The target was a TetR family transcriptional regulator from Thermoanaerobacteraceae.

Target sequence: MNKTKEKIFNAAIEVFSKKGFYKATMDEIAEKAAVAKGTLYYHFKSKDDILDFLITEGLSLLKNEILEKISAFGNAIEKLREVIVIQSNFLFKYRDFVIILLSQLWGKEDRQNYFRENLYEYLRIIEDIIDEGIREKLIVECDKKIISSAFFGIISSILIFQFRNGEKFDPEYIADNIIKYTFNGIHYGK

Starting binder sequence: MEKTKDQQIADKLYKVYEQFRKNGAKLTPELYRAGASFYLNLEYPDDEDLRKRTLEALDEKKQ

Predicted starting complex, target first:
């Protein structure tokens, strides 16, 4: 992501988070990003194009951080724990925007398909780690597509409940509990 | 008698839920339902009736 698109990314997240998607304007995003309106329109034709960009780049940032960080861990369970930590931090950092994004998926089939395709790319990373765990005899044979999807949904639901209830955010504690109560359920010998 | 598609999918989802619960997971039925709903929205985005019936079938599988 180049420097100009990074400015637009950060500005758009802030504007959408504060005003919601409907009330946010291209002018406000350009102003917040400290870029000329012409520069913004060169990259993006509309707020919808910017939202699509946020989906793609947001999931790409999450995916790239995971791929970078998990290389330091020796087994699949440790890798899954790190995925939970990274995903939890990511969802917390962008929590206000994620709520807005979810509200914009309803009733927009093209947007839902776009989000879904990008999410599948992310979920494949989790599937690959699960495959590794199965090969290592750390994870029992399982439907990895269901597990990866449920894993993402469970983490997201826990965080949304905590955000709404004002609970302390502790991604290490969250990861420990999710591993204990989900992946221990698919552990060999447990 | 042949199981309907919603019952077949609910069986797969229930096996995953049962495995979590068997090992002492604190996963509530409501929280797992949210995870199952994410899966169903990903795999069957255009069939709201199927998703709804599958979640209902999953809810009924609790003993």
């Amino acid at each position: 992501m180049n420097k100009t698109k990074e400015k637009i990314f950060n500005a758009a997240i802030e504007v959408f988070s504060k005003k919601g998607f409907y009330k946010a304007t291209m002018d406000e995003i350009a102003e917040k990003a400290a870029v000329a309106k012409g520069t913004l329109y060169y990259h993006f034709k509309s707020k919808d194009d910017i939202l699509d960009f946020l989906i793609t780049e947001g999931l790409s940032l999450l995916k790239n951080e995971i791929l970078e960080k998990i290389s330091a861990f020796g087994n699949a369970i440790e890798k899954l724990r790190e995925v939970i930590v990274i995903q939890s931090n990511f969802l917390f950092k962008y929590r206000d925007f994620v709520i807005i994004l979810l509200s914009q998926l309803w009733g927009k089939e093209d947007r839902q398909n776009y989000f879904r395709e990008n999410l599948y790319e992310y979920l494949r990373i989790i599937e690959d780690i699960i495959d590794e765990g199965i090969r290592e005899k750390l994870i029992v044979e399982c439907d990895k597509k269901i597990i990866s999807s449920a894993f993402f949904g469970i983490i997201s639901s826990i965080l949304i409940f905590q955000f709404r209830n004002g609970e302390k955010f502790d991604p290490e504690y969250i990861a420990d509990n999710i591993i204990k109560y989900t992946f221990n359920g698919i552990h060999y010998g447990k | 008698m042949e199981k309907t598609k919603d019952q077949q999918i609910a069986d797969k989802l229930y096996k995953v839920y049962e495995q979590f619960r068997k090992n002492g997971a604190k996963l509530t039925p409501e929280l797992y339902r949210a995870g199952a709903s994410f899966y169903l929205n990903l795999e069957y985005p255009d069939d709201e009736d199927l998703r709804k019936r599958t979640l209902e079938a999953l809810d009924e599988k609790k003993q």

Every structure and binding effect described here was predicted by computation, not measured.

## Round 1

The first replacements were Asn23Trp/Leu42Val, in the binder's first and second helices respectively. The starting design had no reliable placement on the target, so neither original residue had assignable contacts. The pair was disfavored by the calculation. The variant's placement was also uncertain, leaving the result unexplained.

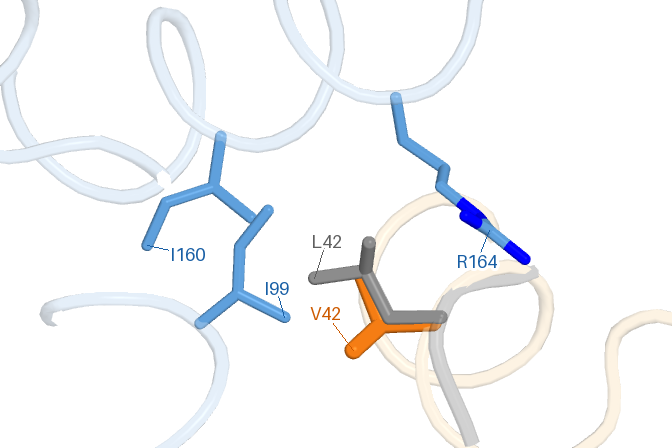
Leu42Val near target Ile99, Ile160 and Arg164, with the old binder overlaid on the new pose (old side chain gray, new orange, target blue). These views use one predicted model apiece and draw its polar contacts as dashes; some don't hold up in repeat predictions, and the text doesn't count them.

## Round 2

Gln19Phe/Phe20Gln swapped two neighbors in the starting design's first helix, again without known contacts. Predicted affinity fell. No dependable binding position emerged to show why, and the starting sequence remained the working design.

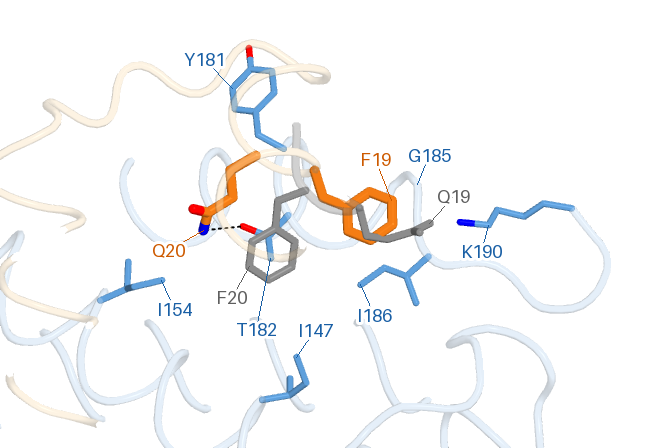
Gln19Phe/Phe20Gln with target Ile147, Tyr181, Thr182 and Ile186.

## Round 3

Ala25Ser/Asn41Gln changed the connecting loop and second helix of the still unplaced binder. The modelled interface improved greatly, and this became the working design. Ser25 hydrogen-bonded to the backbone of target Tyr181 and Thr182, while Gln41 only grazed target Arg116. The new hydroxyl may have anchored the loop, although neither replacement was tested alone.

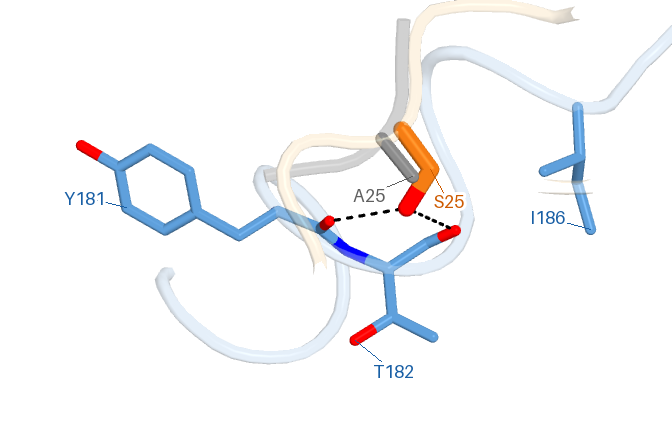
Ala25Ser with target Tyr181, Thr182 and Ile186, the old binder overlaid on the new pose.

## Round 4

Phe38Tyr/Glu43Ile altered a ring lying against target Leu119, Ser149, Phe152 and Gly153, and a glutamate hydrogen-bonded to target Tyr120. The variant was predicted to bind far worse. It could not be placed reliably; burying a hydroxyl in a largely nonpolar patch, losing the hydrogen bond, or both could have been responsible.

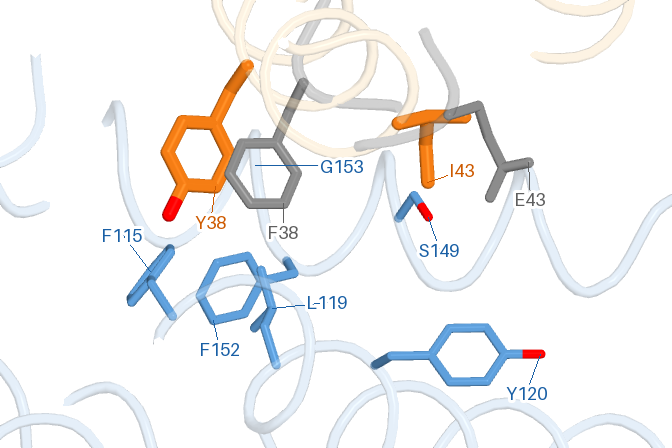
Phe38Tyr/Glu43Ile with target Leu119, Tyr120, Ser149 and Phe152.

## Round 5

Before Gly35Ile/Tyr39Leu, Gly35 lightly touched target Ser149, Ala150 and Ile154, and Tyr39 rested on target Ile146 and Ser149. The calculation strongly disfavored the pair. No clear binding position remained. Isoleucine may have crowded the target helix, while leucine may have covered less surface than the ring.

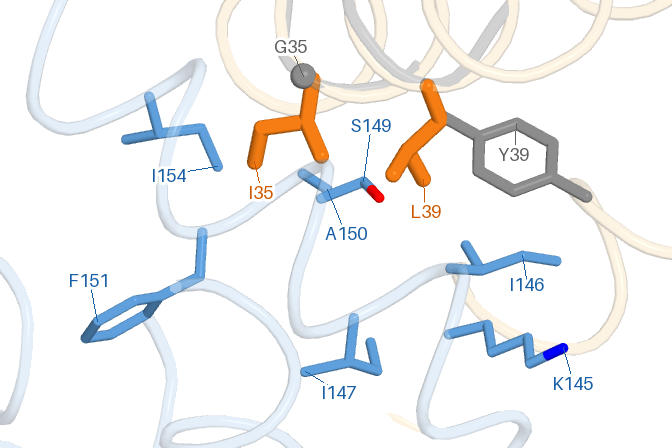
Gly35Ile/Tyr39Leu overlaid on the earlier pose, with target Ile146, Ser149, Ala150 and Ile154.

## Round 6

Leu13Ile/Gln19Arg replaced a leucine packed against target Ile146 and a glutamine brushing target Val140 and Glu141. Predicted affinity fell sharply. The new contacts were uncertain, but branching next to the backbone at position 13 could have disturbed the helix or its packing, and arginine may have fitted poorly.

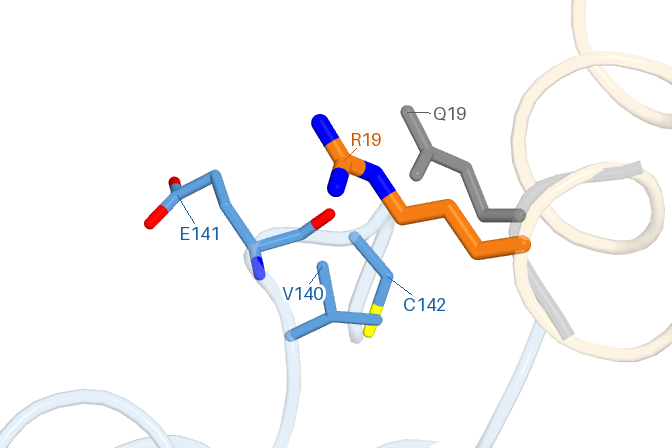
Gln19Arg overlaid on the earlier pose, with target Val140, Glu141 and Cys142.

## Round 7

Next came Asn23Gln/Leu42Phe. Asn23 lay against target Val140 and Ile186; Leu42 contacted target Arg116, Leu119 and Tyr120, with a backbone hydrogen bond to that tyrosine. The modelled interface deteriorated greatly.

Both new residues kept their packing partners, and Phe42 also reached target Leu123, but the hydrogen bonds from binder positions 42 and 43 to target Tyr120 disappeared. The larger ring may have displaced this end of the helix.

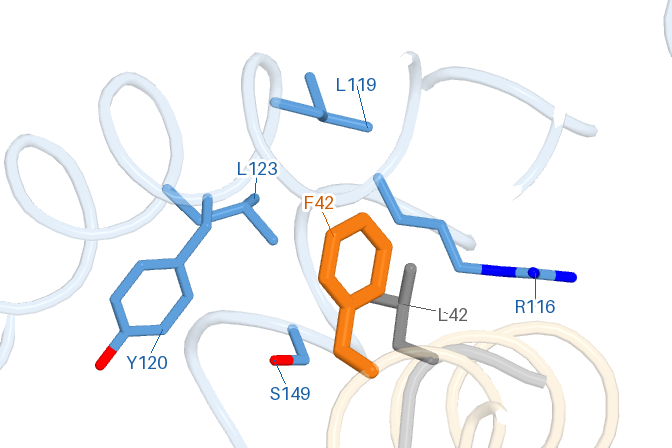
Leu42Phe with target Arg116, Leu119, Tyr120 and Leu123.

## Round 8

Lys12Arg/Phe20Ile changed a lysine that just reached target Ile146 and a ring packed against target Ile147, Thr182, Phe183 and Ile186. Predicted affinity rose, and both replacements entered the working design.

Arg12 formed a salt bridge with target Asp143 and leaned on target Ile146. Ile20 settled against target Ile147, Phe151 and Gly185. Binder Asn23 and Ser25 gained hydrogen bonds to the backbone of target Gly185 and Lys180 respectively, while the loop lost some to target Tyr181 and Thr182. The charge pairing, the repacking around a smaller hydrophobic residue, or both probably contributed.

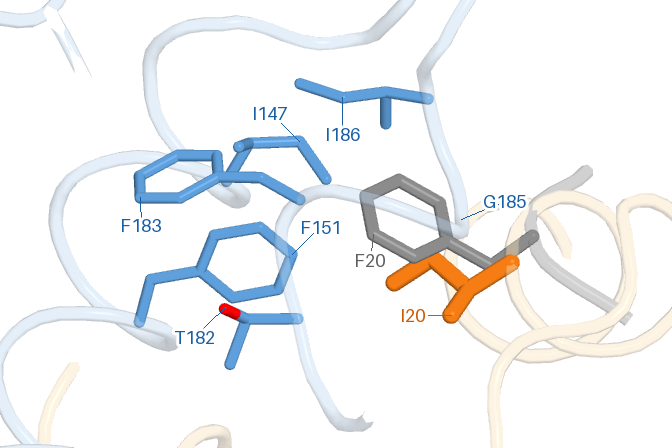
Phe20Ile with target Ile147, Phe151, Thr182 and Gly185.

## Round 9

Asn23Lys/Tyr32Arg replaced an amide hydrogen-bonded to the backbone of target Gly185 and a ring skimming target Ile146 and Ile154. The pair was expected to hurt binding severely. The binder lost its defined position, perhaps because the amide's bond was gone or because arginine brought charge to a nonpolar surface.

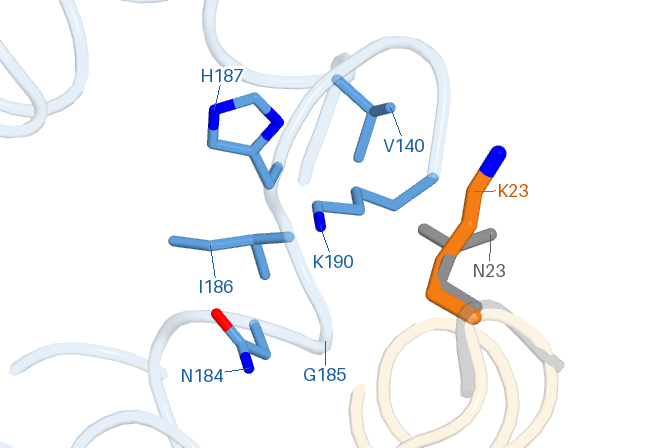
Asn23Lys overlaid on the earlier pose, with target Gly185, Ile186 and His187.

## Round 10

Arg12Lys/Ile20Ser altered the salt-bridge partner of target Asp143 and the residue covering target Ile147, Phe151 and Gly185. This variant was predicted to bind much worse.

Lys12 kept the bridge and its packing, but Ser20 merely brushed target Tyr181, and binder Gln19, Asn23 and Ser25 each lost a hydrogen bond to the target backbone. Lost hydrophobic bulk at position 20 was the likelier cause.

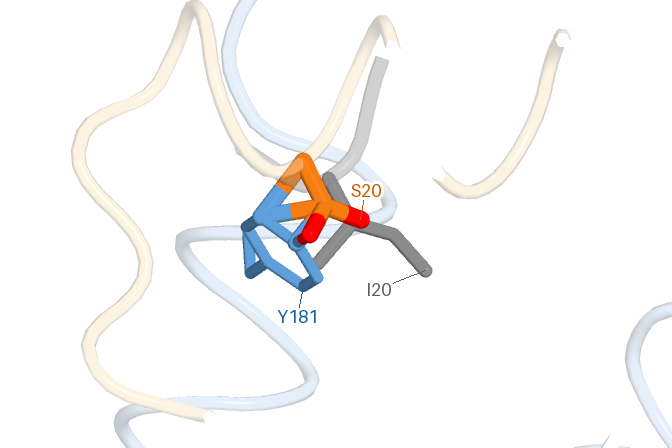
Ile20Ser with target Tyr181, the old binder overlaid on the new pose.

## Round 11

Both residues changed by Arg12Gln/Leu13Ile rested on target Ile146, and the arginine also paired with target Asp143. The calculation strongly disfavored the variant. Its placement was unreliable. Neutral glutamine could not form a salt bridge, which may have mattered, though Leu13Ile had also accompanied the drop in round 6.

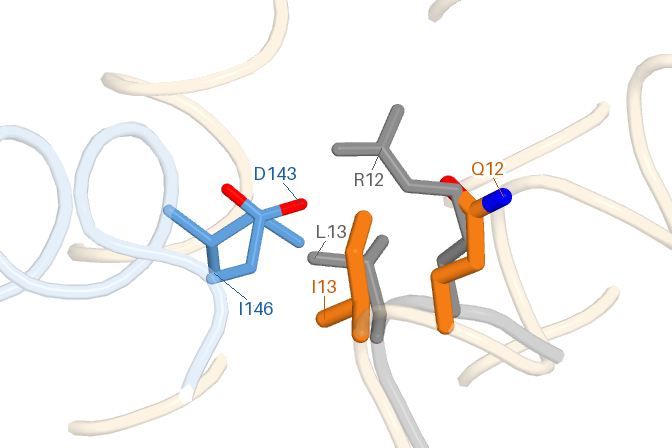
Arg12Gln/Leu13Ile with target Asp143 and Ile146.

## Round 12

Leu13Ile/Gly35Ile revisited the leucine on target Ile146 and the glycine close to target Ser149, Ala150 and Ile154. Predicted affinity fell steeply. No trustworthy contacts remained. Each replacement had now fared badly with different partners, suggesting that isoleucine's shape suited neither site, though neither was isolated.

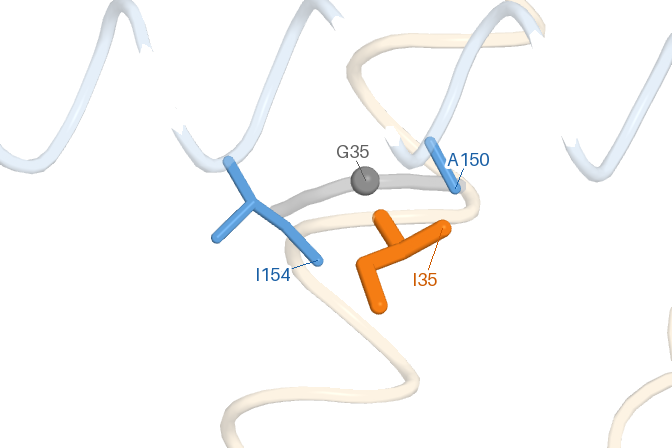
Gly35Ile with target Ala150 and Ile154.

## Round 13

Ser25Gly/Tyr39Phe removed two hydroxyls. Ser25 had bonded to the backbone of target Lys180 and Tyr181, and Tyr39 had lain against target Lys145, Ile146 and Ser149. The modelled interface deteriorated.

Phe39 kept the same partners, whereas Gly25 made only glancing contacts. Binder Leu27 gained a backbone hydrogen bond with target Tyr181, and binder Ile20 left target Ile147. Losing the serine's bonds seemed the more plausible explanation.

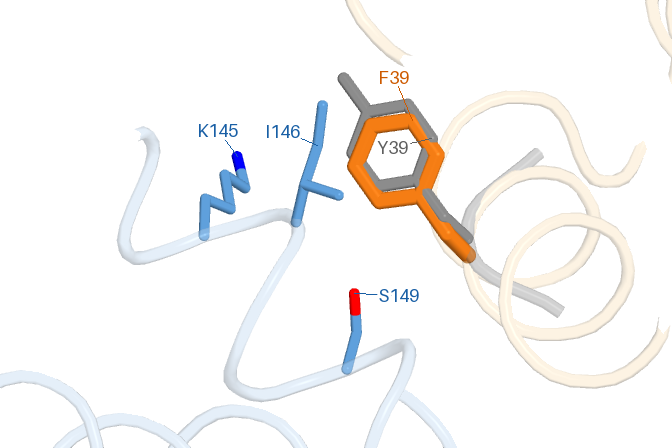
Tyr39Phe with target Lys145, Ile146 and Ser149.

## Round 14

Arg12Ile/Leu31Ala replaced the arginine contacting target Asp143 and Ile146 and a leucine resting on target Tyr181. Binding was predicted to be far worse. The variant had no settled position, possibly reflecting the missing positive charge, alanine's short reach, or both.

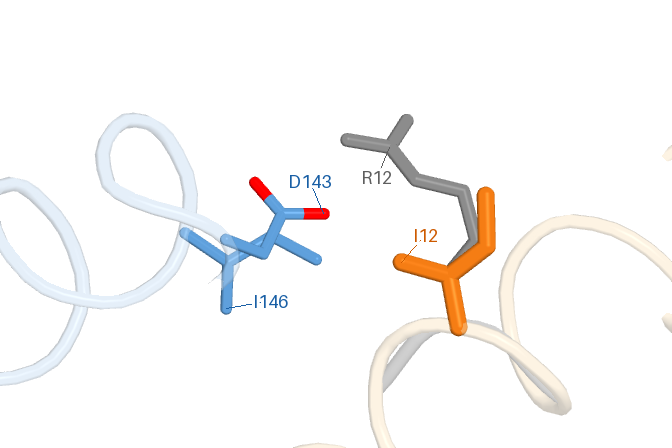
Arg12Ile overlaid on the earlier pose, with target Asp143 and Ile146.

## Round 15

Leu31Met/Tyr39Phe changed the leucine on target Tyr181 and the tyrosine on target Lys145, Ile146 and Ser149. Predicted affinity was essentially unchanged, and the working design stayed as it was. Both new residues preserved those contacts. Nonpolar bulk apparently sufficed at both sites, which strengthened the suspicion of Ser25Gly in round 13.

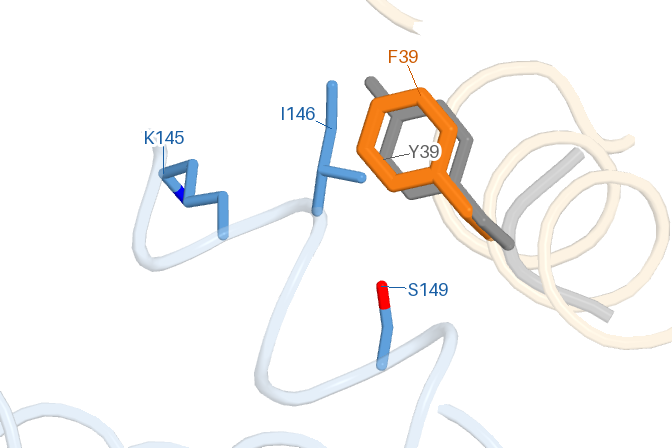
Tyr39Phe beside target Lys145, Ile146 and Ser149.

## Round 16

Before Leu27Ile/Tyr32Trp, Leu27 grazed target Ile154 and Tyr181, and Tyr32 grazed target Ile146 and Ile154. The calculation favored the pair, which joined the working design.

Trp32 packed against target Ile146 and Ala150, while Ile27 stayed peripheral. Binder Asn23 gained a hydrogen bond to the backbone of target His187, although binder Ile20 lost its packing with target Ile147 and binder Ser25 its bond to target Lys180. The broader indole may have filled spare space, but its effect was not separated from that of Ile27.

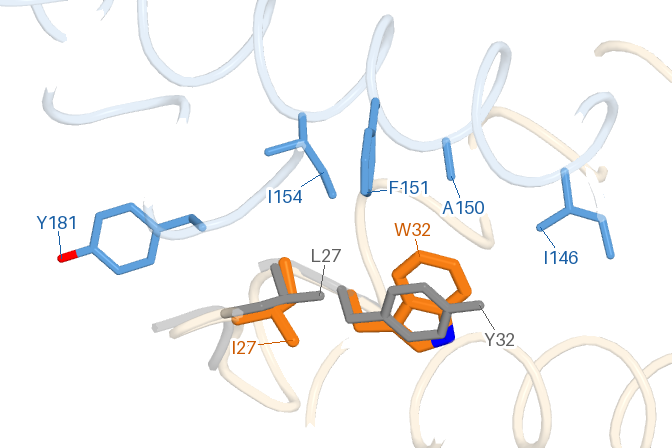
Leu27Ile/Tyr32Trp with target Ile146, Ala150, Ile154 and Tyr181.

## Round 17

Val16Ile/Phe38His altered a valine against target Ile146 and Ile147 and a ring against target Leu119, Phe152 and Gly153. The replacements were expected to hurt binding.

Ile16 retained only target Ile146. His38 hydrogen-bonded to the backbone of target Ser149 but lost target Leu119, and binder Trp32 no longer packed against target Ile146. The new polar bond apparently did not repay the lost hydrophobic contact.

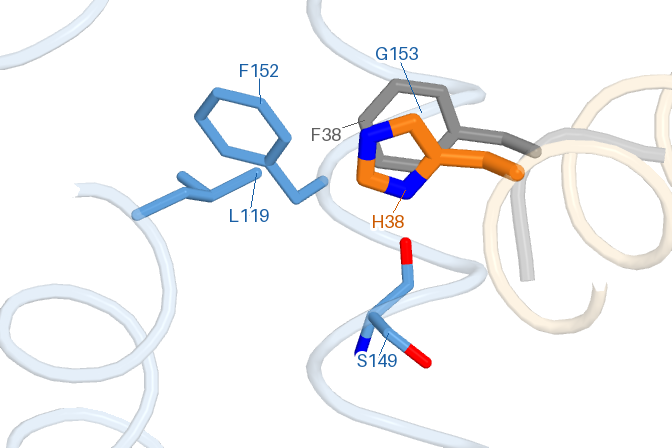
Phe38His with target Leu119, Ser149, Phe152 and Gly153.

## The final design

The best design came from round 16 and was predicted to bind far better than the start, with a confidently modelled interface. It carried Lys12Arg/Phe20Ile/Ala25Ser/Leu27Ile/Tyr32Trp/Asn41Gln.

Final binder sequence: MEKTKDQQIADRLYKVYEQIRKNGSKITPELWRAGASFYLQLEYPDDEDLRKRTLEALDEKKQ

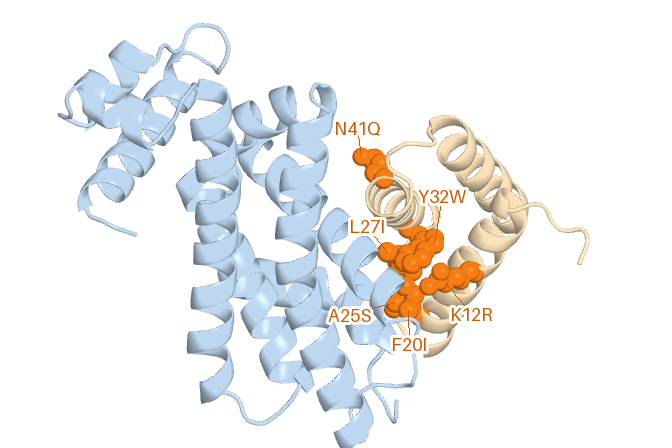
The final complex, with the target pale blue, the binder pale orange and side chains differing from the start as orange spheres.

Because replacements came in pairs, preferences at single positions remained inferences. The predictions favored a hydrophobic binder face: Leu13, Val16, Trp32 and an aromatic residue at 39 around target Ile146; Ile20 against target Phe151; leucine or methionine at 31 against target Tyr181; and Phe38 and Leu42 beside target Leu119. Around that face, they favored a positive residue at binder position 12 for target Asp143, and neutral polar side chains (Gln19, Asn23 and Ser25) bonding to the target backbone.

The predictions disfavored variants that removed the charge at binder position 12 or the hydroxyl at 25, added polarity at 20 or 38 or charge at 32, shortened 31, enlarged 23, 35 or 42, or put isoleucine at 13.